# Designing a nanobody against a DUF2188 domain protein

A phenylalanine on a helix, with small hydrophobic and polar residues around it, was the landmark of this site on a DUF2188 domain-containing protein from Halieaceae. The binder was a 122-residue nanobody. All structures and effects described here were predicted by a model, and none was checked by experiment.

Target sequence: MTDVYVVRNQLGHYWGKGKAWADGSDPRSVARFRHEDEAVNTLFELSSRDIELRGEVLAVTLSERGEPQVTPSDHPLPQEPEEDDEDAAAASGEDALSS

Starting nanobody: QVQLQESGGGLVQAGGSLRLSCAASGNTGIAYIWGWYRQAPGKEREFVASIKWDGTTEYADSVKGRFTISRDNAKNTVYLQMNSLKPEDTAVYYCAVIFKYGYPRPTFELYWGQGTQVTVSS

The predicted pose of the binder on its target:
Amino acid sequence: MTDVYVVRNQLGHYWGKGKAWADGSDPRSVARFRHEDEAVNTLFELSSRDIELRGEVLAVTLSERGEPQVTPSDHPLPQEPEEDDEDAAAASGEDALSS
Amino acid sequence: QVQLQESGGGLVQAGGSLRLSCAASGNTGIAYIWGWYRQAPGKEREFVASIKWDGTTEYADSVKGRFTISRDNAKNTVYLQMNSLKPEDTAVYYCAVIFKYGYPRPTFELYWGQGTQVTVSS
């Protein structure tokens, strides 16, 4: 019944809530848009800053838990620079907060 | 597959006019929005103008009053009429379209043209 829109690139990655591409394995990380115009505008903005982007907007349904039902990509995300400090700890702490 | 073909670029003196065209071919859908963008050397690609399926237009402040976007749905073509051209309008101009496919769960796919050079001499 309820559809939301997500932005997907040529590698099958989804534009994420953290303003970075996500592979879709964790639907909570995928930005969702209630209206198609919002998603379309986002795709245009991303494309204007990345000429290699070949993207699309998809309508997807929400799961029972309210998360977008997306297909995880077969392509790996680009490797992040190695990190070994507080940034990793902060990210882990935030992920564990809801328990 | 969709291909976009831009035309109408070239060299023009300041104060002059050019009309750009961009025609889509291949497996086209419903043209949801057309856009024109431009990129000058050493600068980021910037928005110029857009026209939505319902006829709504938007323009960058730098081109308002001088540029007009229009379309011909039957030809799957978008146009950019550029009047009162200035040297700062010199750039590669790119057209873009988002096609809407399918129902009731549509997909919107973005396609870019390869660009056409506009050079405005002083």

Numbering runs sequentially along each chain, without an antibody scheme. Residues belong to the nanobody unless marked as the target's.

At the start, Ile33, Tyr37, Ile98 and Leu110 surrounded that phenylalanine, the target's Phe44. CDR1 and CDR2 faced the acidic end of the same helix, while CDR3 ran alongside a target strand. Each candidate was made from the best design so far, the incumbent, and compared with it.

## Candidate 1: A96P and F108S

These CDR3 changes made predicted binding much weaker, and no reliable complex emerged. Ala96 had only grazed the target's Phe44, whereas Phe108 had nestled among target Tyr5, Glu36, Val40 and Val57. Serine probably left that space unfilled, though proline could also have distorted the base of the loop.

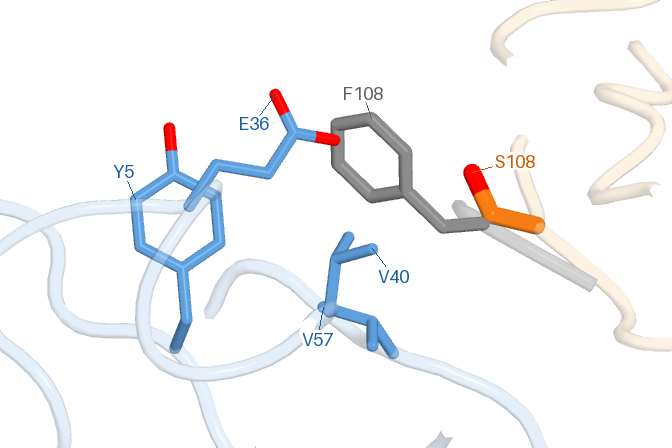
F108S is shown with target Tyr5, Glu36, Val40 and Val57, with the old side chain gray, the new one orange and target residues blue. Each close-up shows one of several predicted models, with close polar atoms joined by dashes; the text counts only contacts that most of the models share.

## Candidate 2: I33W

With I33W in CDR1, predicted affinity decreased. Isoleucine had touched the target's Phe44, and tryptophan kept that contact while reaching target Val40 and Asn41. The added contacts did not explain the loss, although the large ring may have fitted awkwardly.

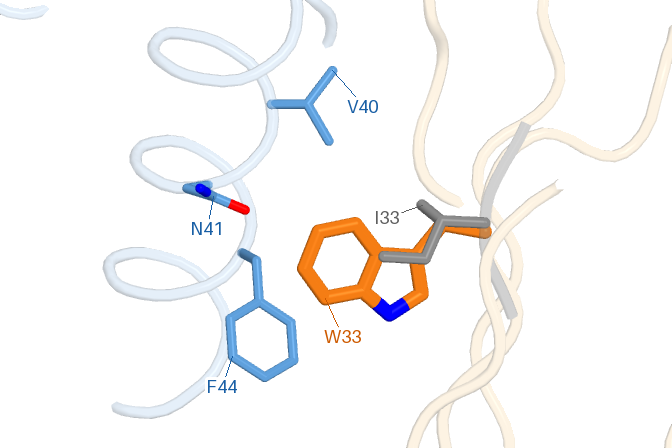
I33W is shown with target Val40, Asn41 and Phe44.

## Candidate 3: D54Y and R105G

This candidate was far less likely to bind, by the model, which could not place it with confidence. Asp54 in CDR2 had lacked a steady partner, but Arg105 in CDR3 had formed a salt bridge with the target's Asp3. Losing that charge was a plausible cause, though neither change was tried alone.

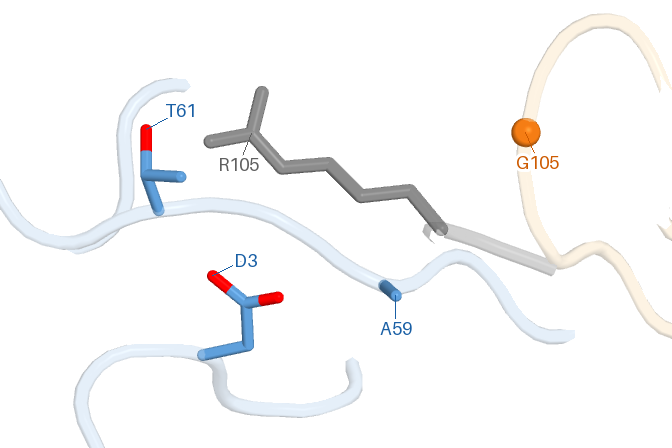
R105G is shown with target Asp3, Ala59 and Thr61.

## Candidate 4: P106I and F108L

Predicted binding was sharply reduced by this CDR3 pair, leaving no dependable structure. Pro106 had only brushed the target strand from Val57 to Ala59, but its rigidity may have shaped the loop. Leucine kept position 108 hydrophobic, yet lacked the flat ring that had met the target's Tyr5.

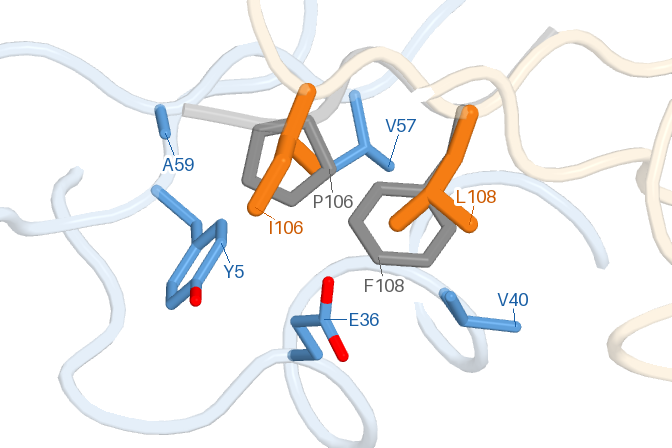
F108L and P106I are shown with target Tyr5, Glu36, Val40, Val57 and Ala59.

## Candidate 5: L110R

L110R in CDR3 was expected to reduce affinity greatly, and the binding mode became uncertain. Leucine had rested against the target's Leu43 and Phe44, with a backbone hydrogen bond to target Gly55. A long, charged side chain was probably hard to accommodate on this hydrophobic surface.

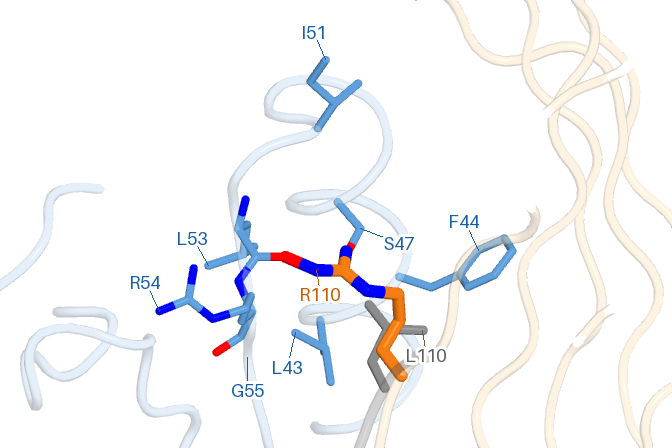
L110R is shown with target Leu43, Phe44, Ser47 and Gly55.

## Candidate 6: I98V and L110Y

Predicted affinity fell steeply with these CDR3 changes, and the model settled on no clear arrangement. Ile98 had covered the target's Val40 and Phe44, close to Leu110. Valine may have left a gap, or tyrosine may have crowded the helix.

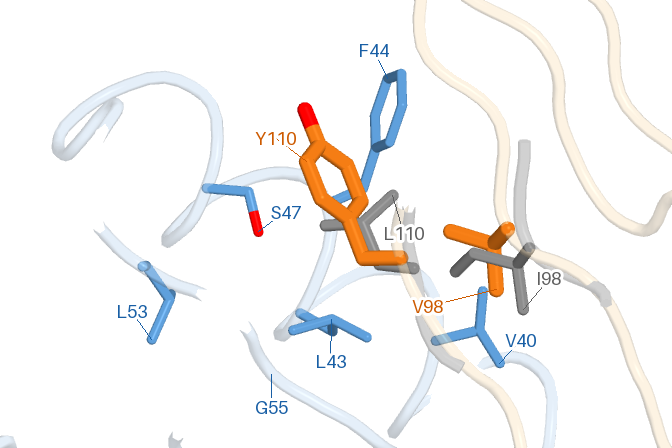
L110Y and I98V are shown with target Val40, Leu43, Phe44 and Ser47.

## Candidate 7: Y32K and R105N

This pair gave far weaker predicted binding and no trustworthy complex. Tyr32 in CDR1 had hydrogen-bonded to the target's Glu36 and Asp37 while touching target Val40. Lysine suited the acidic surroundings but had no ring, and neutral asparagine could not preserve the salt bridge to target Asp3. The starting design remained the incumbent.

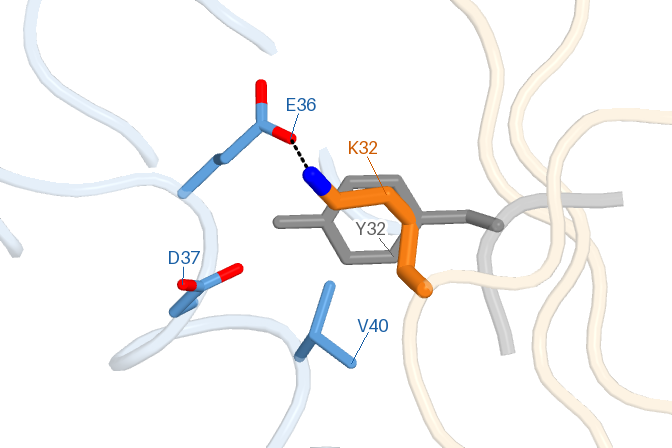
Y32K is shown with target Glu36, Asp37 and Val40.

## Candidate 8: L110V

L110V improved predicted binding and was carried forward. Valine kept leucine's contacts with the target's Leu43 and Phe44 and added target Ser47, although the backbone bond to target Gly55 disappeared. Framework Trp112 gained a hydrogen bond to target Ser47 and a contact with target Ser48. The shorter hydrophobic side chain probably let this stretch settle better against the helix.

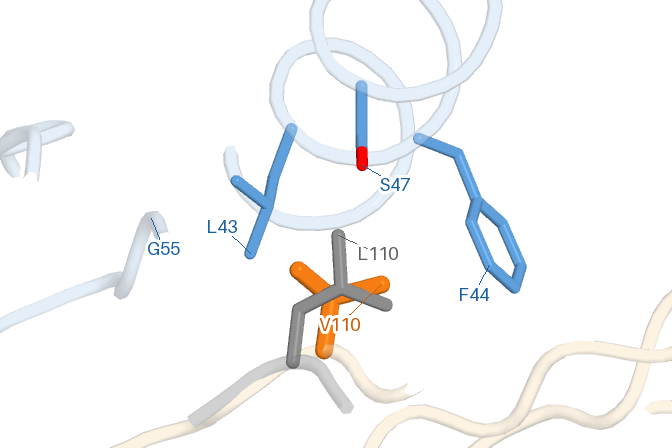
L110V is shown with target Leu43, Phe44, Ser47 and Gly55.

## Candidate 9: G35D and I98L

The model rated this candidate much less likely to bind and offered no reliable placement. Gly35 in CDR1 had lain at the edge of the target's Phe44, and Ile98 had contacted target Val40, Leu43 and Phe44. Aspartate may have forced a charge into this nonpolar region, while leucine's different branching may have spoiled the fit.

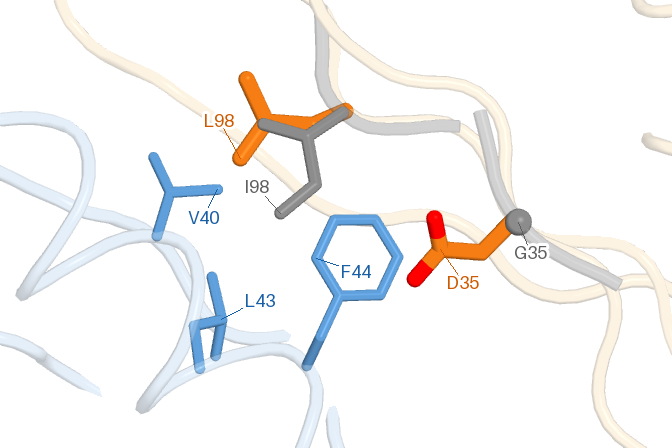
I98L and G35D are shown with target Val40, Leu43 and Phe44.

## Candidate 10: T107V and V110L

Predicted binding was weaker with these CDR3 changes. Valine at 107 kept threonine's contact with the target's Leu58 and added target Glu56. Leucine at 110 restored the backbone bond to target Gly55, but its contact with target Ser47 and Trp112's hydrogen bond to that serine were lost. This mirrored candidate 8, pointing to the reversion as the likely cause.

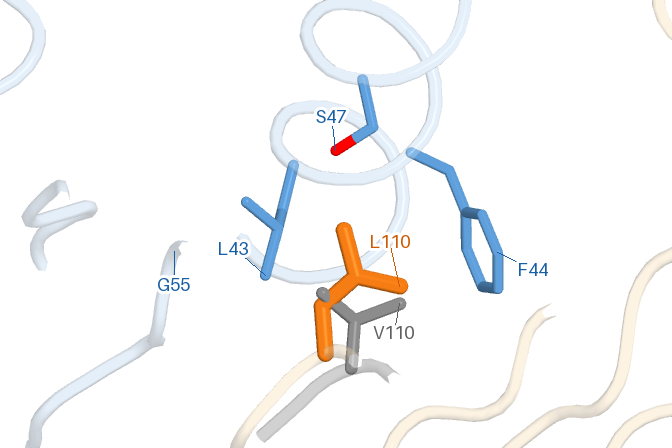
V110L is shown with target Leu43, Phe44, Ser47 and Gly55.

## Candidate 11: K100N and V110N

Predicted affinity dropped heavily with this CDR3 pair, and the complex was left unresolved. Lys100 had formed a salt bridge with the target's Glu36, which asparagine could not reproduce. The other asparagine put a polar amide where valine had met target Leu43 and Phe44. Either could have been costly.

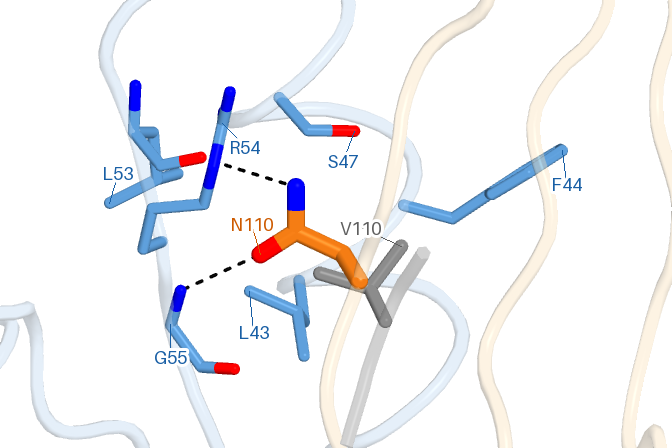
V110N is shown with target Leu43, Phe44, Ser47 and Gly55.

## Candidate 12: I33F and R105K

These changes were expected to reduce affinity severely, and they yielded no convincing structure. Phenylalanine put another bulky ring where Ile33 had met the target's Phe44. In the incumbent, Arg105 reached both target Asp3 and, through a hydrogen bond, target Thr61. Lysine kept the charge but may have been unable to span both partners.

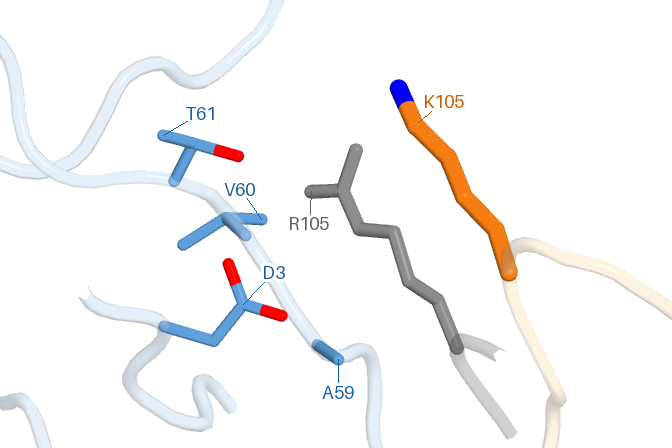
R105K is shown with target Asp3, Ala59 and Thr61.

## Candidate 13: I33L and R105G

Predicted binding was greatly reduced. Leucine, like isoleucine, touched the target's Phe44, but glycine lost arginine's bonds to target Asp3 and Thr61. Ile98 also lost contact with target Leu43. The missing arginine seemed the likelier cause, though a contribution from leucine could not be excluded.

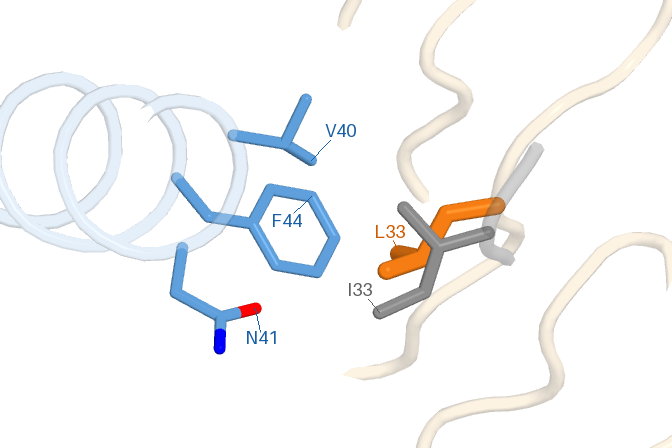
I33L is shown with target Val40, Asn41 and Phe44.

## Candidate 14: K52W and E109N

Predicted affinity increased, and this pair joined L110V in the incumbent. In CDR2, tryptophan exchanged lysine's salt bridge with the target's Asp37 for broad contact with target Asp37, Val40 and Asn41. In CDR3, asparagine removed a negative charge beside target Glu56, which it only grazed.

Better surface coverage, reduced repulsion or both apparently outweighed the losses. Those included Tyr32's hydrogen bond to target Asp37 and Thr107's contact with target Leu58.

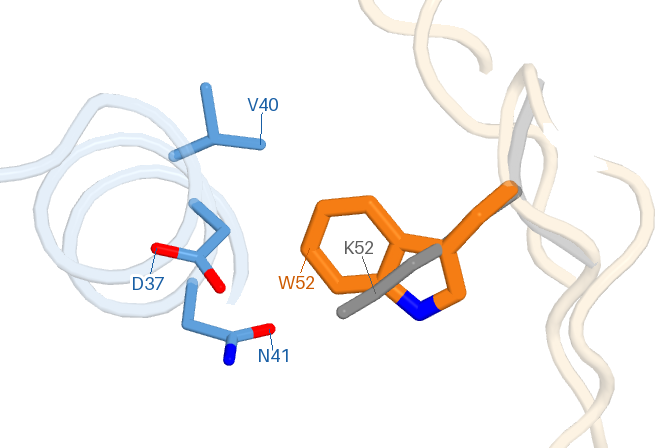
K52W is shown with target Asp37, Val40 and Asn41.

## Candidate 15: D54Y and N109R

Predicted binding was stronger with this pair, and both changes were kept. Tyr54 hydrogen-bonded to the target's Asp37, where aspartate had made no steady contact, and Tyr32 regained its own bond to that residue. Arg109 turned asparagine's glancing contact into a salt bridge with target Glu56.

Both changes suited an acidic surface, so neither could take sole credit. The presence of D54Y here also suggested that R105G had been the problem in candidate 3.

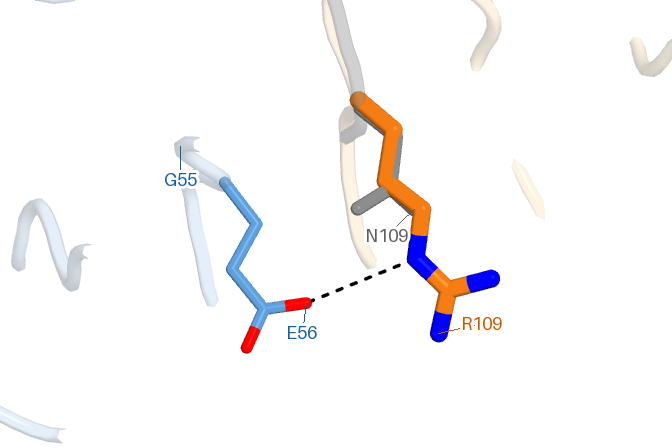
N109R is shown with target Gly55 and Glu56.

## Candidate 16: Y32K and W52Y

By the model, this candidate was much less likely to bind. Lys32 formed a salt bridge with the target's Glu36 but lost tyrosine's contacts with target Asp37 and Val40. Tyr52 only skimmed target Asn41, covering less than tryptophan had.

Ile33 gained contact with target Val40, but the hydrogen bonds from Tyr54 to target Asp37 and from Trp112 to target Ser47 vanished. The new charge pair apparently could not make up for the lost aromatic coverage.

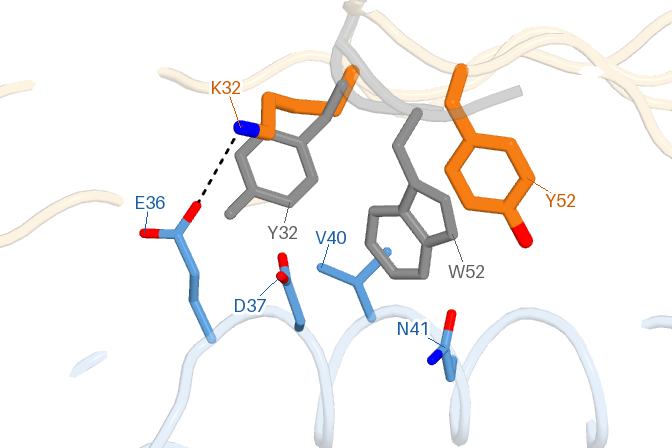
Y32K and W52Y are shown with target Glu36, Asp37, Val40 and Asn41.

## Candidate 17: Y32G and Y54P

Predicted binding became far weaker, with no credible placement on the target. Both tyrosines had hydrogen-bonded to the target's Asp37, and neither glycine nor proline had a side chain able to do so. The substitutions may also have altered the shapes of CDR1 and CDR2.

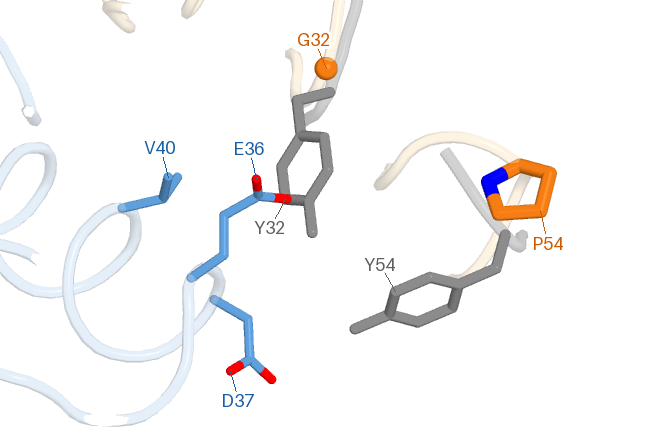
Y32G and Y54P are shown with target Glu36, Asp37 and Val40.

## Candidate 18: A96T and R105N

This pair decreased predicted affinity. Threonine retained alanine's contact with the target's Phe44, although Val110 lost its own. Asn105 hardly reached target Asp3, giving up arginine's salt bridge and its contact with target Ala59. Every candidate lacking Arg105 fared worse, which suggested that its reach and charge mattered, though it was never changed alone.

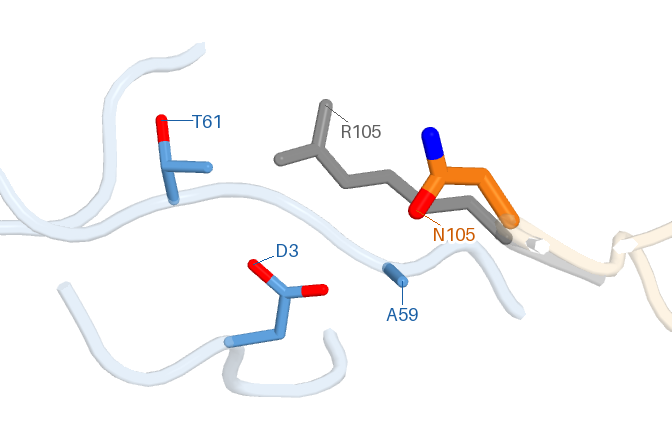
R105N is shown with target Asp3, Ala59 and Thr61.

## Candidate 19: T107M and F108H

Predicted binding was reduced by these CDR3 changes. Threonine had lain against the target's Glu56, whereas methionine only brushed the strand. His108 kept the backbone bond to target Val57 and added a hydrogen bond to target Glu36, but lost contact with target Tyr5. Its smaller, more polar ring may have filled the space less well than phenylalanine.

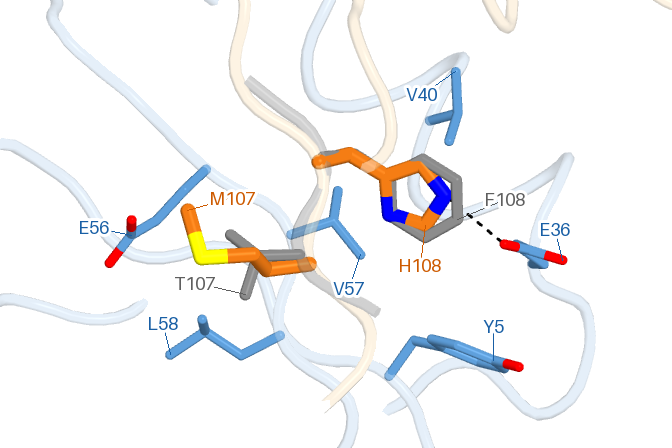
F108H and T107M are shown with target Tyr5, Glu36, Val40, Glu56, Val57 and Leu58.

## The final design

Candidate 15 was the best overall, carrying K52W, D54Y, E109R and L110V. Its predicted binding was much stronger than that of the start, and its interface was modelled with confidence.

Final nanobody: QVQLQESGGGLVQAGGSLRLSCAASGNTGIAYIWGWYRQAPGKEREFVASIWWYGTTEYADSVKGRFTISRDNAKNTVYLQMNSLKPEDTAVYYCAVIFKYGYPRPTFRVYWGQGTQVTVSS

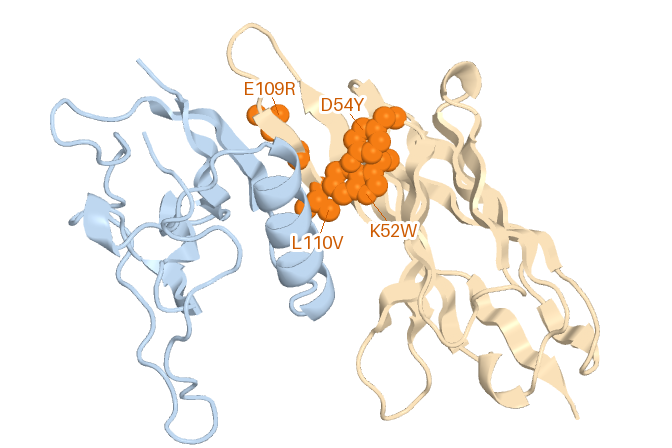
The final complex is shown with the target pale blue, the binder pale orange and the side chains that differ from the start as orange spheres.

## What this target wants from a binder

The predictions favored compact hydrophobic side chains around the target's Val40, Leu43 and Phe44: Ile33, Ala96, Ile98 and Val110. Framework Tyr37 and Trp112 extended the interface to target Ser47 and Ser48. Phe108 bridged helix and strand, with its ring near target Tyr5 and its backbone paired with target Val57.

Near the target's Glu36 and Asp37, the model preferred aromatic residues, with Tyr32 and Tyr54 supplying hydrogen bonds and Trp52 covering the helix. Positive side chains matched the acidic rim: Lys100 with target Glu36, Arg105 with target Asp3, and Arg109 with target Glu56.

The predictions argued against bulky rings at 33, large or polar residues at 110, a negative charge at 109, and replacing Tyr32, Arg105 or Phe108. Because most changes came in pairs, the firmest of these preferences were isoleucine over tryptophan at 33 and valine over leucine or arginine at 110.